A histidine on one of the target's helices sat at the heart of this site, where a threonine and a tyrosine from the nanobody's CDR2 met it. The target was a chromosomal replication initiator DnaA C-terminal domain-containing protein.

Target sequence: MLPLFEASVRGVQSRFPHLSEADIVSPPHHWFDAALARQIALHLLVEHFDVPKRAVAKELERSRDMVNRALRTIDERLQYPEFQDTYSAIAESARAALNKEESE

Starting nanobody: EVQLLESGGGEVQPGGSLRLSCAASGFTFSVSSMHWYRQAPGKQREWVSTIYQSGNTIYASSVKGRFTISRDNAKNTLYLQMSSLRAEDTAVYYCAKLVETSSGWLAYDYWGQGTLVTVKP

Folding the sequences together gives this model.
């Protein structure tokens, strides 16, 4: 399991506990919460953890263009305080999950 | 080589303010996400705040509303403005840059030497 990917999914699940990893990676059609959760996870990987976009796109078998659109969407949402609170809690959870794995 | 140098720590009374600085070199600062962490004696290192390339910011719940992270890309400098300081804010403060490994999926942390902030009871 990739530690940064696992940490990002666990972070997102702290606010979307009904979503599985599969739901976040490949959101079912019309599941707007799962689609948002994926965009948050992609943003964590690329922007918070500095994983290269090409590595994320390759691992998820998605276009770099789709990754770019997700990043823009989340950057726009981060201008709103209520989303900043949600994202901050998710990022904090993701980092906590990563630190536990590194202590092994 | 990545180098991070924190400064601006010191002693302050409760309710006081301090501004921390972090001089960065050895990487392209303007396109990097930058972080502040802190570590109180006997405790684990705790995330404080992040500023992204876009200028968006996020904060740990324990400091939101009291601390402000900012950056000056022309000077390769990261800042943390701290106000309404409390005894529990006493810690060594570190600026940090996370870097994924060559495998693409493990994080390395680059940390400064830290700057001590002491809030007297």
């Amino acid at each position: 399991m990739l530690p940064l990917f696992e940490a990002s999914v666990r972070g997102v699940q702290s606010r979307f506990p009904h979503l599985s990893e599969a739901d976040i990676v490949s959101p079912p059609h019309h599941w707007f919460d799962a689609a948002l959760a994926r965009q948050i996870a992609l943003h964590l990987l690329v922007e918070h953890f500095d994983v290269p976009k090409r590595a994320v796109a390759k691992e998820l078998e998605r276009s770099r263009d789709m990754v770019n659109r997700a990043l823009r969407t989340i950057d726009e949402r981060l201008q709103y305080p209520e989303f900043q609170d949600t994202y901050s809690a998710i990022a904090e959870s993701a980092r906590a999950a990563l630190n536990k794995e590194e202590s092994e | 080589e990545v180098q991070l140098l924190e400064s601006g720590g010191g002693e302050v009374q409760p309710g006081g303010s301090l501004r921390l600085s972090c001089a960065a070199s050895g990487f392209t600062f303007s396109v990097s996400s930058m972080h502040w962490y802190r570590q109180a004696p006997g405790k684990q290192r705790e995330w404080v705040s992040t500023i992204y390339q876009s200028g968006n910011t996020i904060y740990a719940s324990s400091v939101k509303g009291r601390f402000t992270i900012s950056r000056d890309n022309a000077k390769n400098t990261l800042y943390l403005q701290m106000s309404s300081l409390r005894a529990e804010d006493t810690a060594v403060y570190y600026c940090a840059k996370l870097v994924e490994t060559s495998s693409g999926w493990l994080a390395y942390d680059y940390w400064g030497q830290g700057t001590l902030v002491t809030v007297k009871p």

Every structure and every effect on binding here came from computation, not experiment. Numbering runs sequentially along each chain and follows no antibody scheme.

## Mutant 1: Thr50Val and Asn56Ser

In CDR2, Thr50 rested on that histidine, target His48, while Asn56 hydrogen-bonded to the backbone of target Asp75 and leaned on Leu78. Predicted affinity was lower than for the start, which remained the running best. The mutant could not be placed reliably, and neither replacement could be singled out.

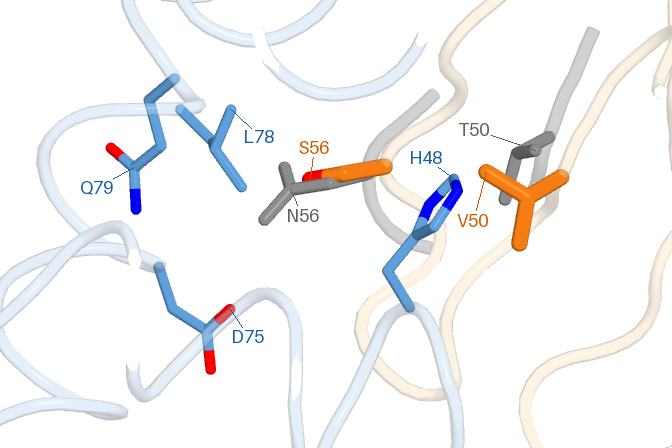
Thr50Val and Asn56Ser near target His48, Asp75 and Leu78, with old side chains gray, new ones orange and target residues blue. Only one of the repeated predictions is pictured each time, with dashes for its possible hydrogen bonds; a bond that most other predictions lack is treated as absent in the text.

## Mutant 2: Ser33Arg and Ile58Phe

Ser33 in CDR1 hydrogen-bonded to the backbone of target Glu47, and Ile58 in CDR2 lay against target Tyr87 and Ser88. For predicted binding, the pair was harmful. No dependable geometry emerged, though either larger side chain may have crowded the interface.

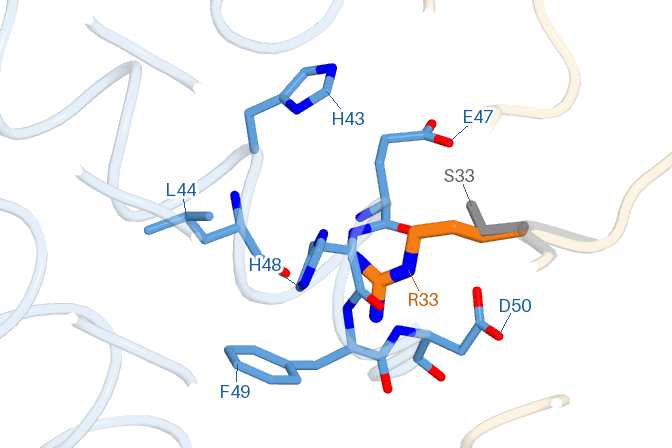
Ser33Arg, overlaid on the earlier pose, near target Glu47 and His48.

## Mutant 3: Asn56Trp and Leu106Phe

Asn56 engaged target Asp75 and Leu78, whereas Leu106 in CDR3 only grazed target Leu4. The modelled interaction suffered. With the binding mode uncertain, the contacts offered no explanation.

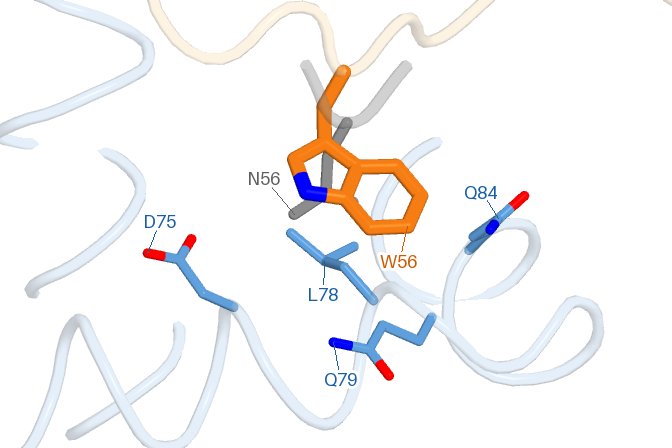
Asn56Trp beside target Asp75, Leu78 and Gln79.

## Mutant 4: Ser33His and Ile58His

Histidines replaced the serine bonded to target Glu47 and the isoleucine on target Tyr87 and Ser88. I read the prediction as a loss for binding. The complex was poorly defined, but imidazole plausibly substituted badly for a small hydroxyl, an aliphatic group, or both.

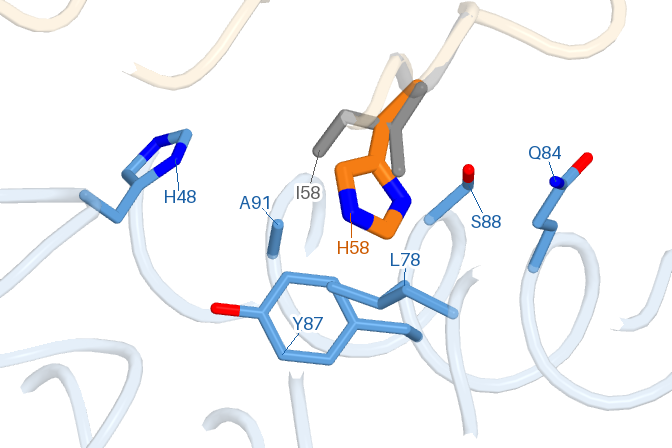
Ile58His, overlaid on the earlier pose, near target Tyr87 and Ser88.

## Mutant 5: Lys97Asn

Lys97, at the base of CDR3, formed a salt bridge with target Asp50. Computed affinity fell below that of the running best. No placement was convincing, but a short, neutral asparagine cannot preserve an ion pair, which probably accounted for the drop.

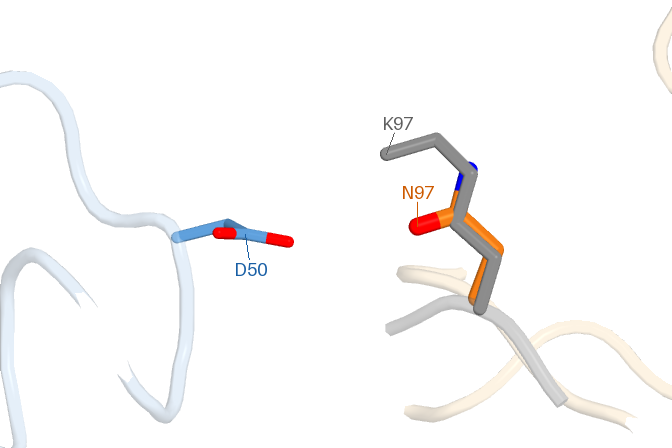
Lys97Asn opposite target Asp50.

## Mutant 6: Lys97Asn and Trp105Arg

Lys97 paired with target Asp50, and Trp105 in CDR3 brushed target Pro3 and Leu4. Replacing both harmed predicted binding. The orientation was again unresolved, and the missing salt bridge could have sufficed, so this said little about the arginine.

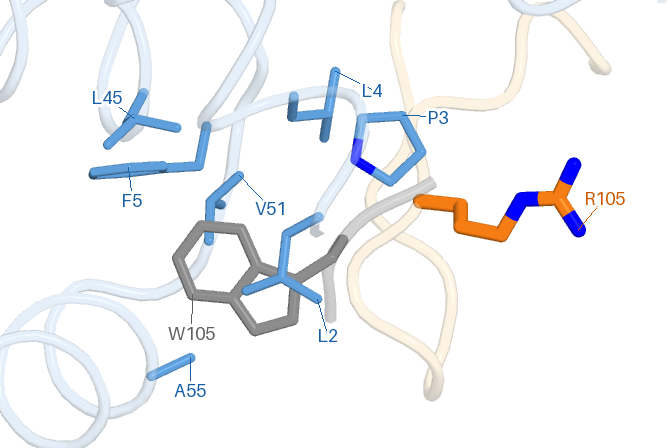
Trp105Arg, overlaid on the earlier pose, near target Pro3, Leu4 and Val51.

## Mutant 7: Asn56Gly and Trp105Phe

Asn56 held target Asp75 and Leu78, while Trp105 skimmed target Pro3 and Leu4. The computed interaction weakened. Both replacements removed potential contact surface, but without a trustworthy complex I could not divide the blame.

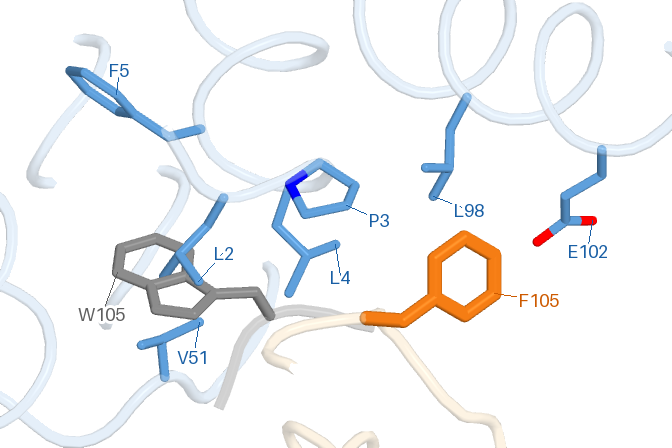
Trp105Phe near target Pro3, Leu4 and Phe5.

## Mutant 8: Tyr59Phe and Leu106Tyr

Tyr59 in CDR2 made only glancing contact with target Ser88, as did Leu106 with target Leu4. To my eye this was a predicted gain, and both replacements entered the running best. Phe59 stayed peripheral, Tyr106 settled on target Pro3, and binder His35 now met target His48. Aromatic rings pair well with proline, so I suspected Tyr106, although it was never tested alone.

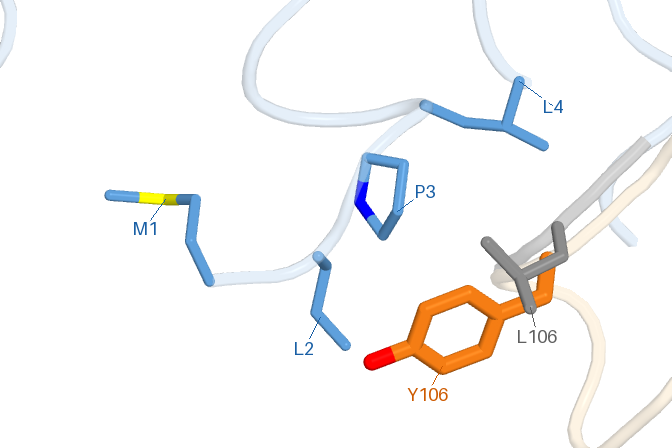
Leu106Tyr beside target Pro3 and Leu4.

## Mutant 9: Ser33His and Asp109Tyr

Ser33 bonded to the backbone of target Glu47, and Asp109 in CDR3 formed a salt bridge with target Arg95. Expected affinity was lower than for the running best. No clear docking arrangement emerged; added bulk or the lost charge could have been responsible.

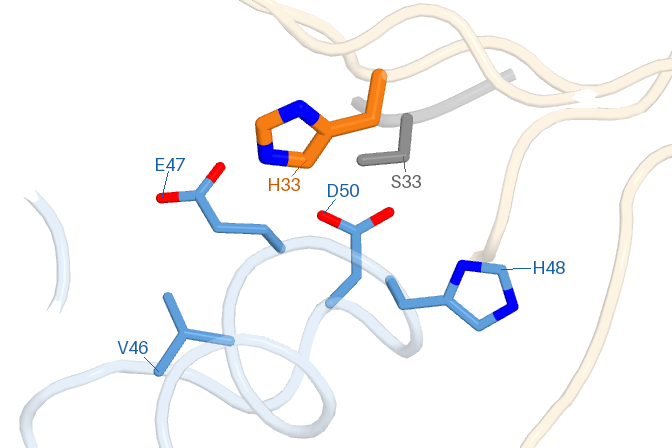
Ser33His near target Glu47, His48 and Asp50.

## Mutant 10: Gly104Trp

Gly104 in CDR3 scarcely reached target Leu4 and Val51. For modelled binding, the replacement was inconsequential, and it was not kept. The indole found target Ala55, perhaps too small a contact to matter.

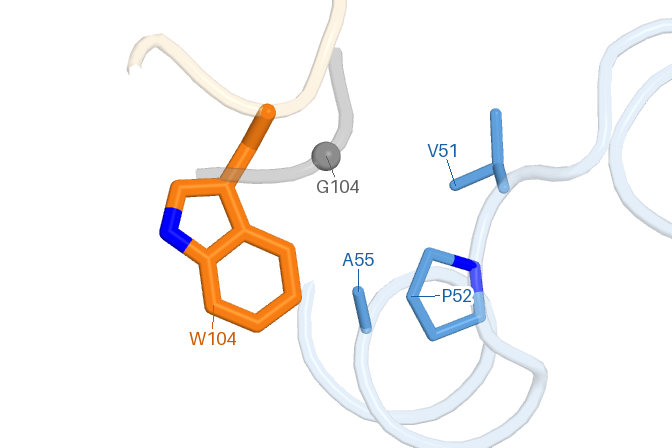
Gly104Trp beside target Val51, Pro52 and Ala55.

## Mutant 11: Asn56Gly

In the running best, Asn56 hydrogen-bonded to both backbone and side chain of target Asp75 and touched Leu78. The predicted interaction suffered badly, and the binder could not be positioned with confidence. Glycine offers neither side-chain bonding nor packing, and it may also have loosened CDR2.

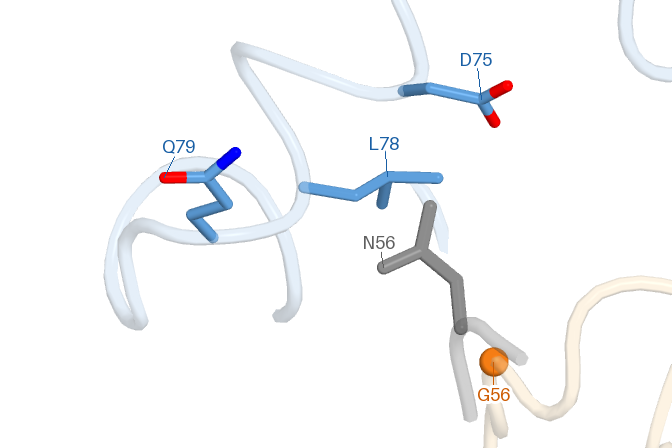
Asn56Gly opposite target Asp75, Leu78 and Gln79.

## Mutant 12: Glu100Phe

Glu100 in CDR3 lay against target Pro52. As I saw it, this was a large gain for predicted binding, and it became the running best. Phe100 spread across target Leu4, Val51 and Pro52, while binder Leu98 picked up target Arg95. That nonpolar patch presumably preferred a ring to a carboxylate, which is costly to strip of water.

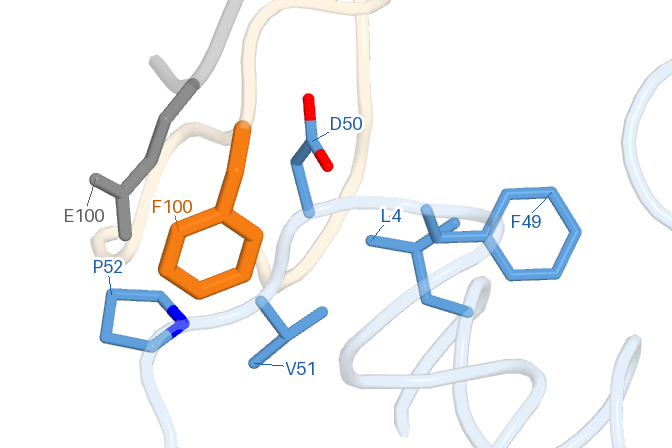
Glu100Phe with target Leu4, Val51 and Pro52.

## Mutant 13: Asn56Trp and Trp105Phe

Asn56 still held target Asp75 and Leu78. Trp105 by now nestled among target Leu2, Phe5, Val51, Ala55, Val56 and Glu59, with a main-chain hydrogen bond to Leu4. Modelled affinity came out lower than the running best's.

Trp56 touched target Leu78 and Gln79 but gave up the Asp75 bonds. Phe105 contacted target Leu4 but lost Phe5, Val56 and the main-chain bond. The smaller ring may have filled that hollow less well, though either replacement could have contributed.

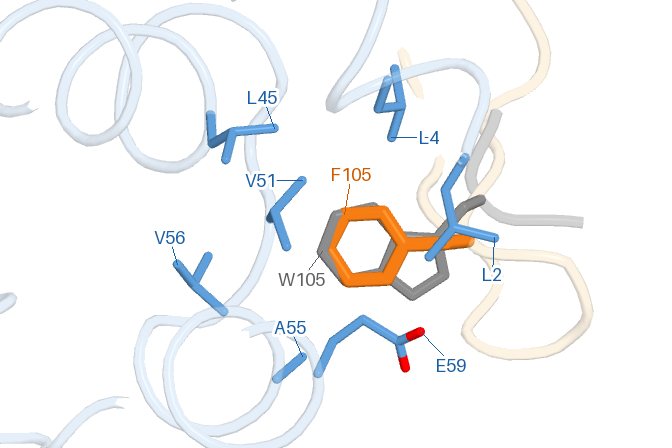
Trp105Phe among target Leu2, Leu4, Val51 and Ala55.

## Mutant 14: His35Phe and Trp105Arg

His35 in CDR1 touched target His48, and Trp105 occupied its largely hydrophobic hollow. The pair was very harmful to computed binding. Phe35 kept its partner, but Arg105 found no lasting one, and binder Thr50, Ile58 and Phe100 lost target His48, Ser88 and Pro52, respectively. A charge ill suited to the hollow seemed the likelier cause.

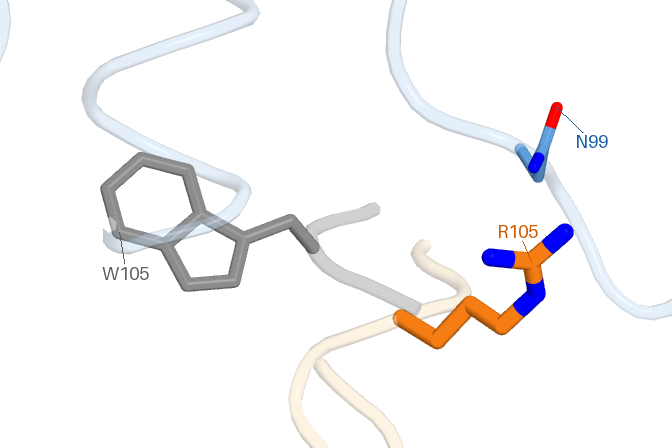
Trp105Arg near target Asn99, with the old binder overlaid on the new pose.

## Mutant 15: Tyr52His and Asn56Tyr

Tyr52 in CDR2 contacted target His43, Glu47 and Tyr87 and hydrogen-bonded to His48; Asn56 held target Asp75 and Leu78. The modelled interaction was essentially unaffected, and the running best stood.

His52 preserved the bond to target His48, while Tyr56 lost Asp75 and lay on target Leu78 and Tyr87. Binder Ser61 gained hydrogen bonds to target Glu92, as binder His35 and Leu98 let go of target His48 and Arg95. Gains apparently offset losses, so the Asp75 bonds were not indispensable.

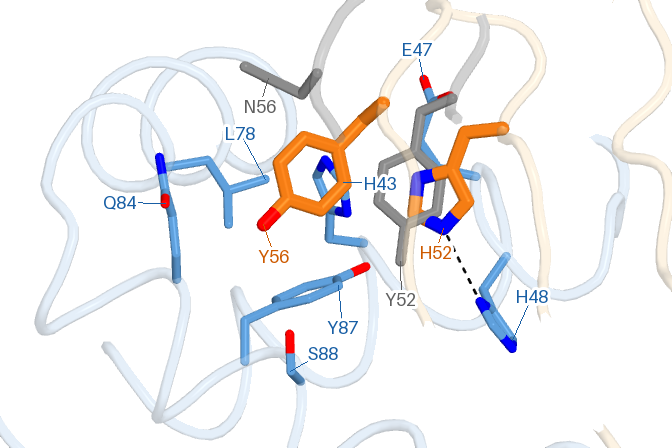
Tyr52His and Asn56Tyr near target His48, Leu78 and Tyr87.

## Mutant 16: His35Gln and Asp109Glu

His35 rested on target His48, and Asp109 paired with target Arg95. I took the prediction as a non-event, and neither replacement was kept. Glu109 retained the salt bridge, as its charge would suggest. Gln35 only grazed target His48 and Arg95, and binder Leu98 slipped off Arg95, but a new hydrogen bond from binder Ser33 to target Glu47 may have compensated.

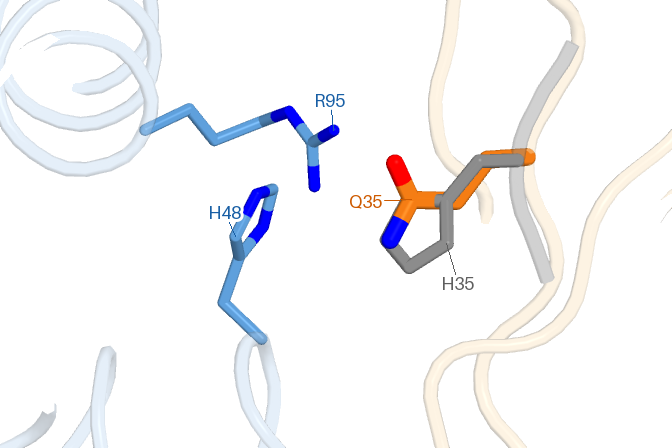
His35Gln near target His48 and Arg95.

## Mutant 17: Leu98Thr and Ala107Lys

In CDR3, Leu98 touched target Phe49 and Arg95, and Ala107 touched target Leu4. Predicted affinity rose above that of the running best, and both replacements were kept.

Thr98 retained only target Phe49. Lys107 stretched along the target's Leu4, Phe49 and Leu98 to form a salt bridge with Glu102, while binder Asp109 lost its bridge to target Arg95. Lysine's greasy stem and charged tip seemed well matched to this surface, though its contribution was not isolated.

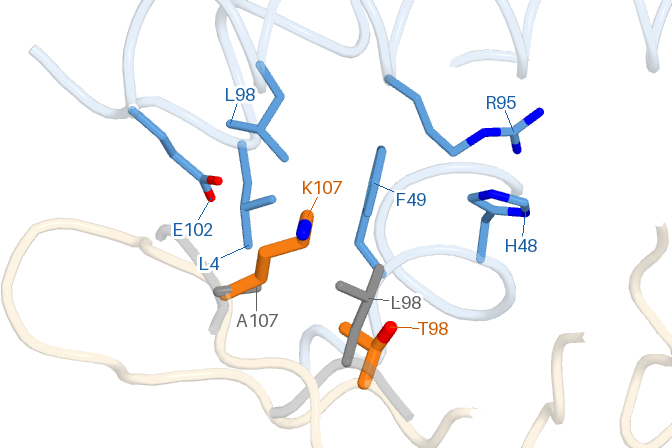
Leu98Thr and Ala107Lys with target Leu4, Phe49, Arg95 and Glu102.

## The overall best

Mutant 17 ranked highest, carrying Tyr59Phe, Leu98Thr, Glu100Phe, Leu106Tyr and Ala107Lys. Its predicted binding was far better than the start's, with moderate confidence in the modelled interface.

Final nanobody: EVQLLESGGGEVQPGGSLRLSCAASGFTFSVSSMHWYRQAPGKQREWVSTIYQSGNTIFASSVKGRFTISRDNAKNTLYLQMSSLRAEDTAVYYCAKTVFTSSGWYKYDYWGQGTLVTVKP

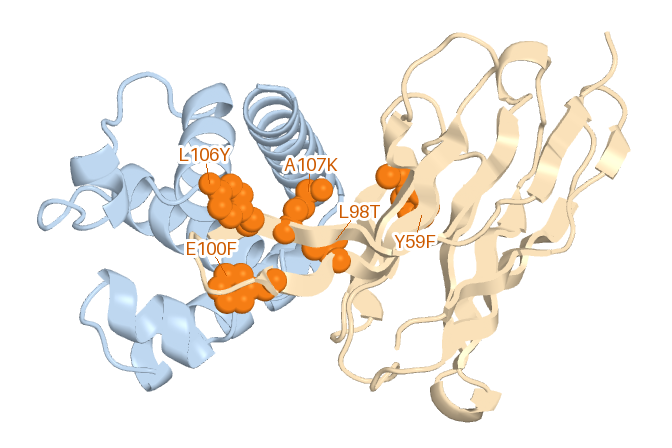
The final complex, with the target pale blue, the binder pale orange and side chains that differ from the start as orange spheres.

## What the target wanted

The predictions favored an aromatic CDR3 against the target's nonpolar N-terminus and the patch around Val51: phenylalanine at binder position 100, the clearest single gain, with tryptophan at 105 and probably tyrosine at 106. They also favored lysines reaching nearby acids, from 97 to target Asp50 and, alongside Thr98, from 107 to target Glu102.

In CDR2, they supported a hydrogen-bonding ring at 52 facing target His48, and an asparagine at 56 bonding to target Asp75, though tyrosine there was tolerated together with His52. A small Ser33 and an aliphatic Ile58 looked worth keeping, on the evidence of paired replacements only. The things to avoid were glycine at 56, loss of the positive charge at 97, a carboxylate at 100 and, less certainly, a charge or smaller ring at 105.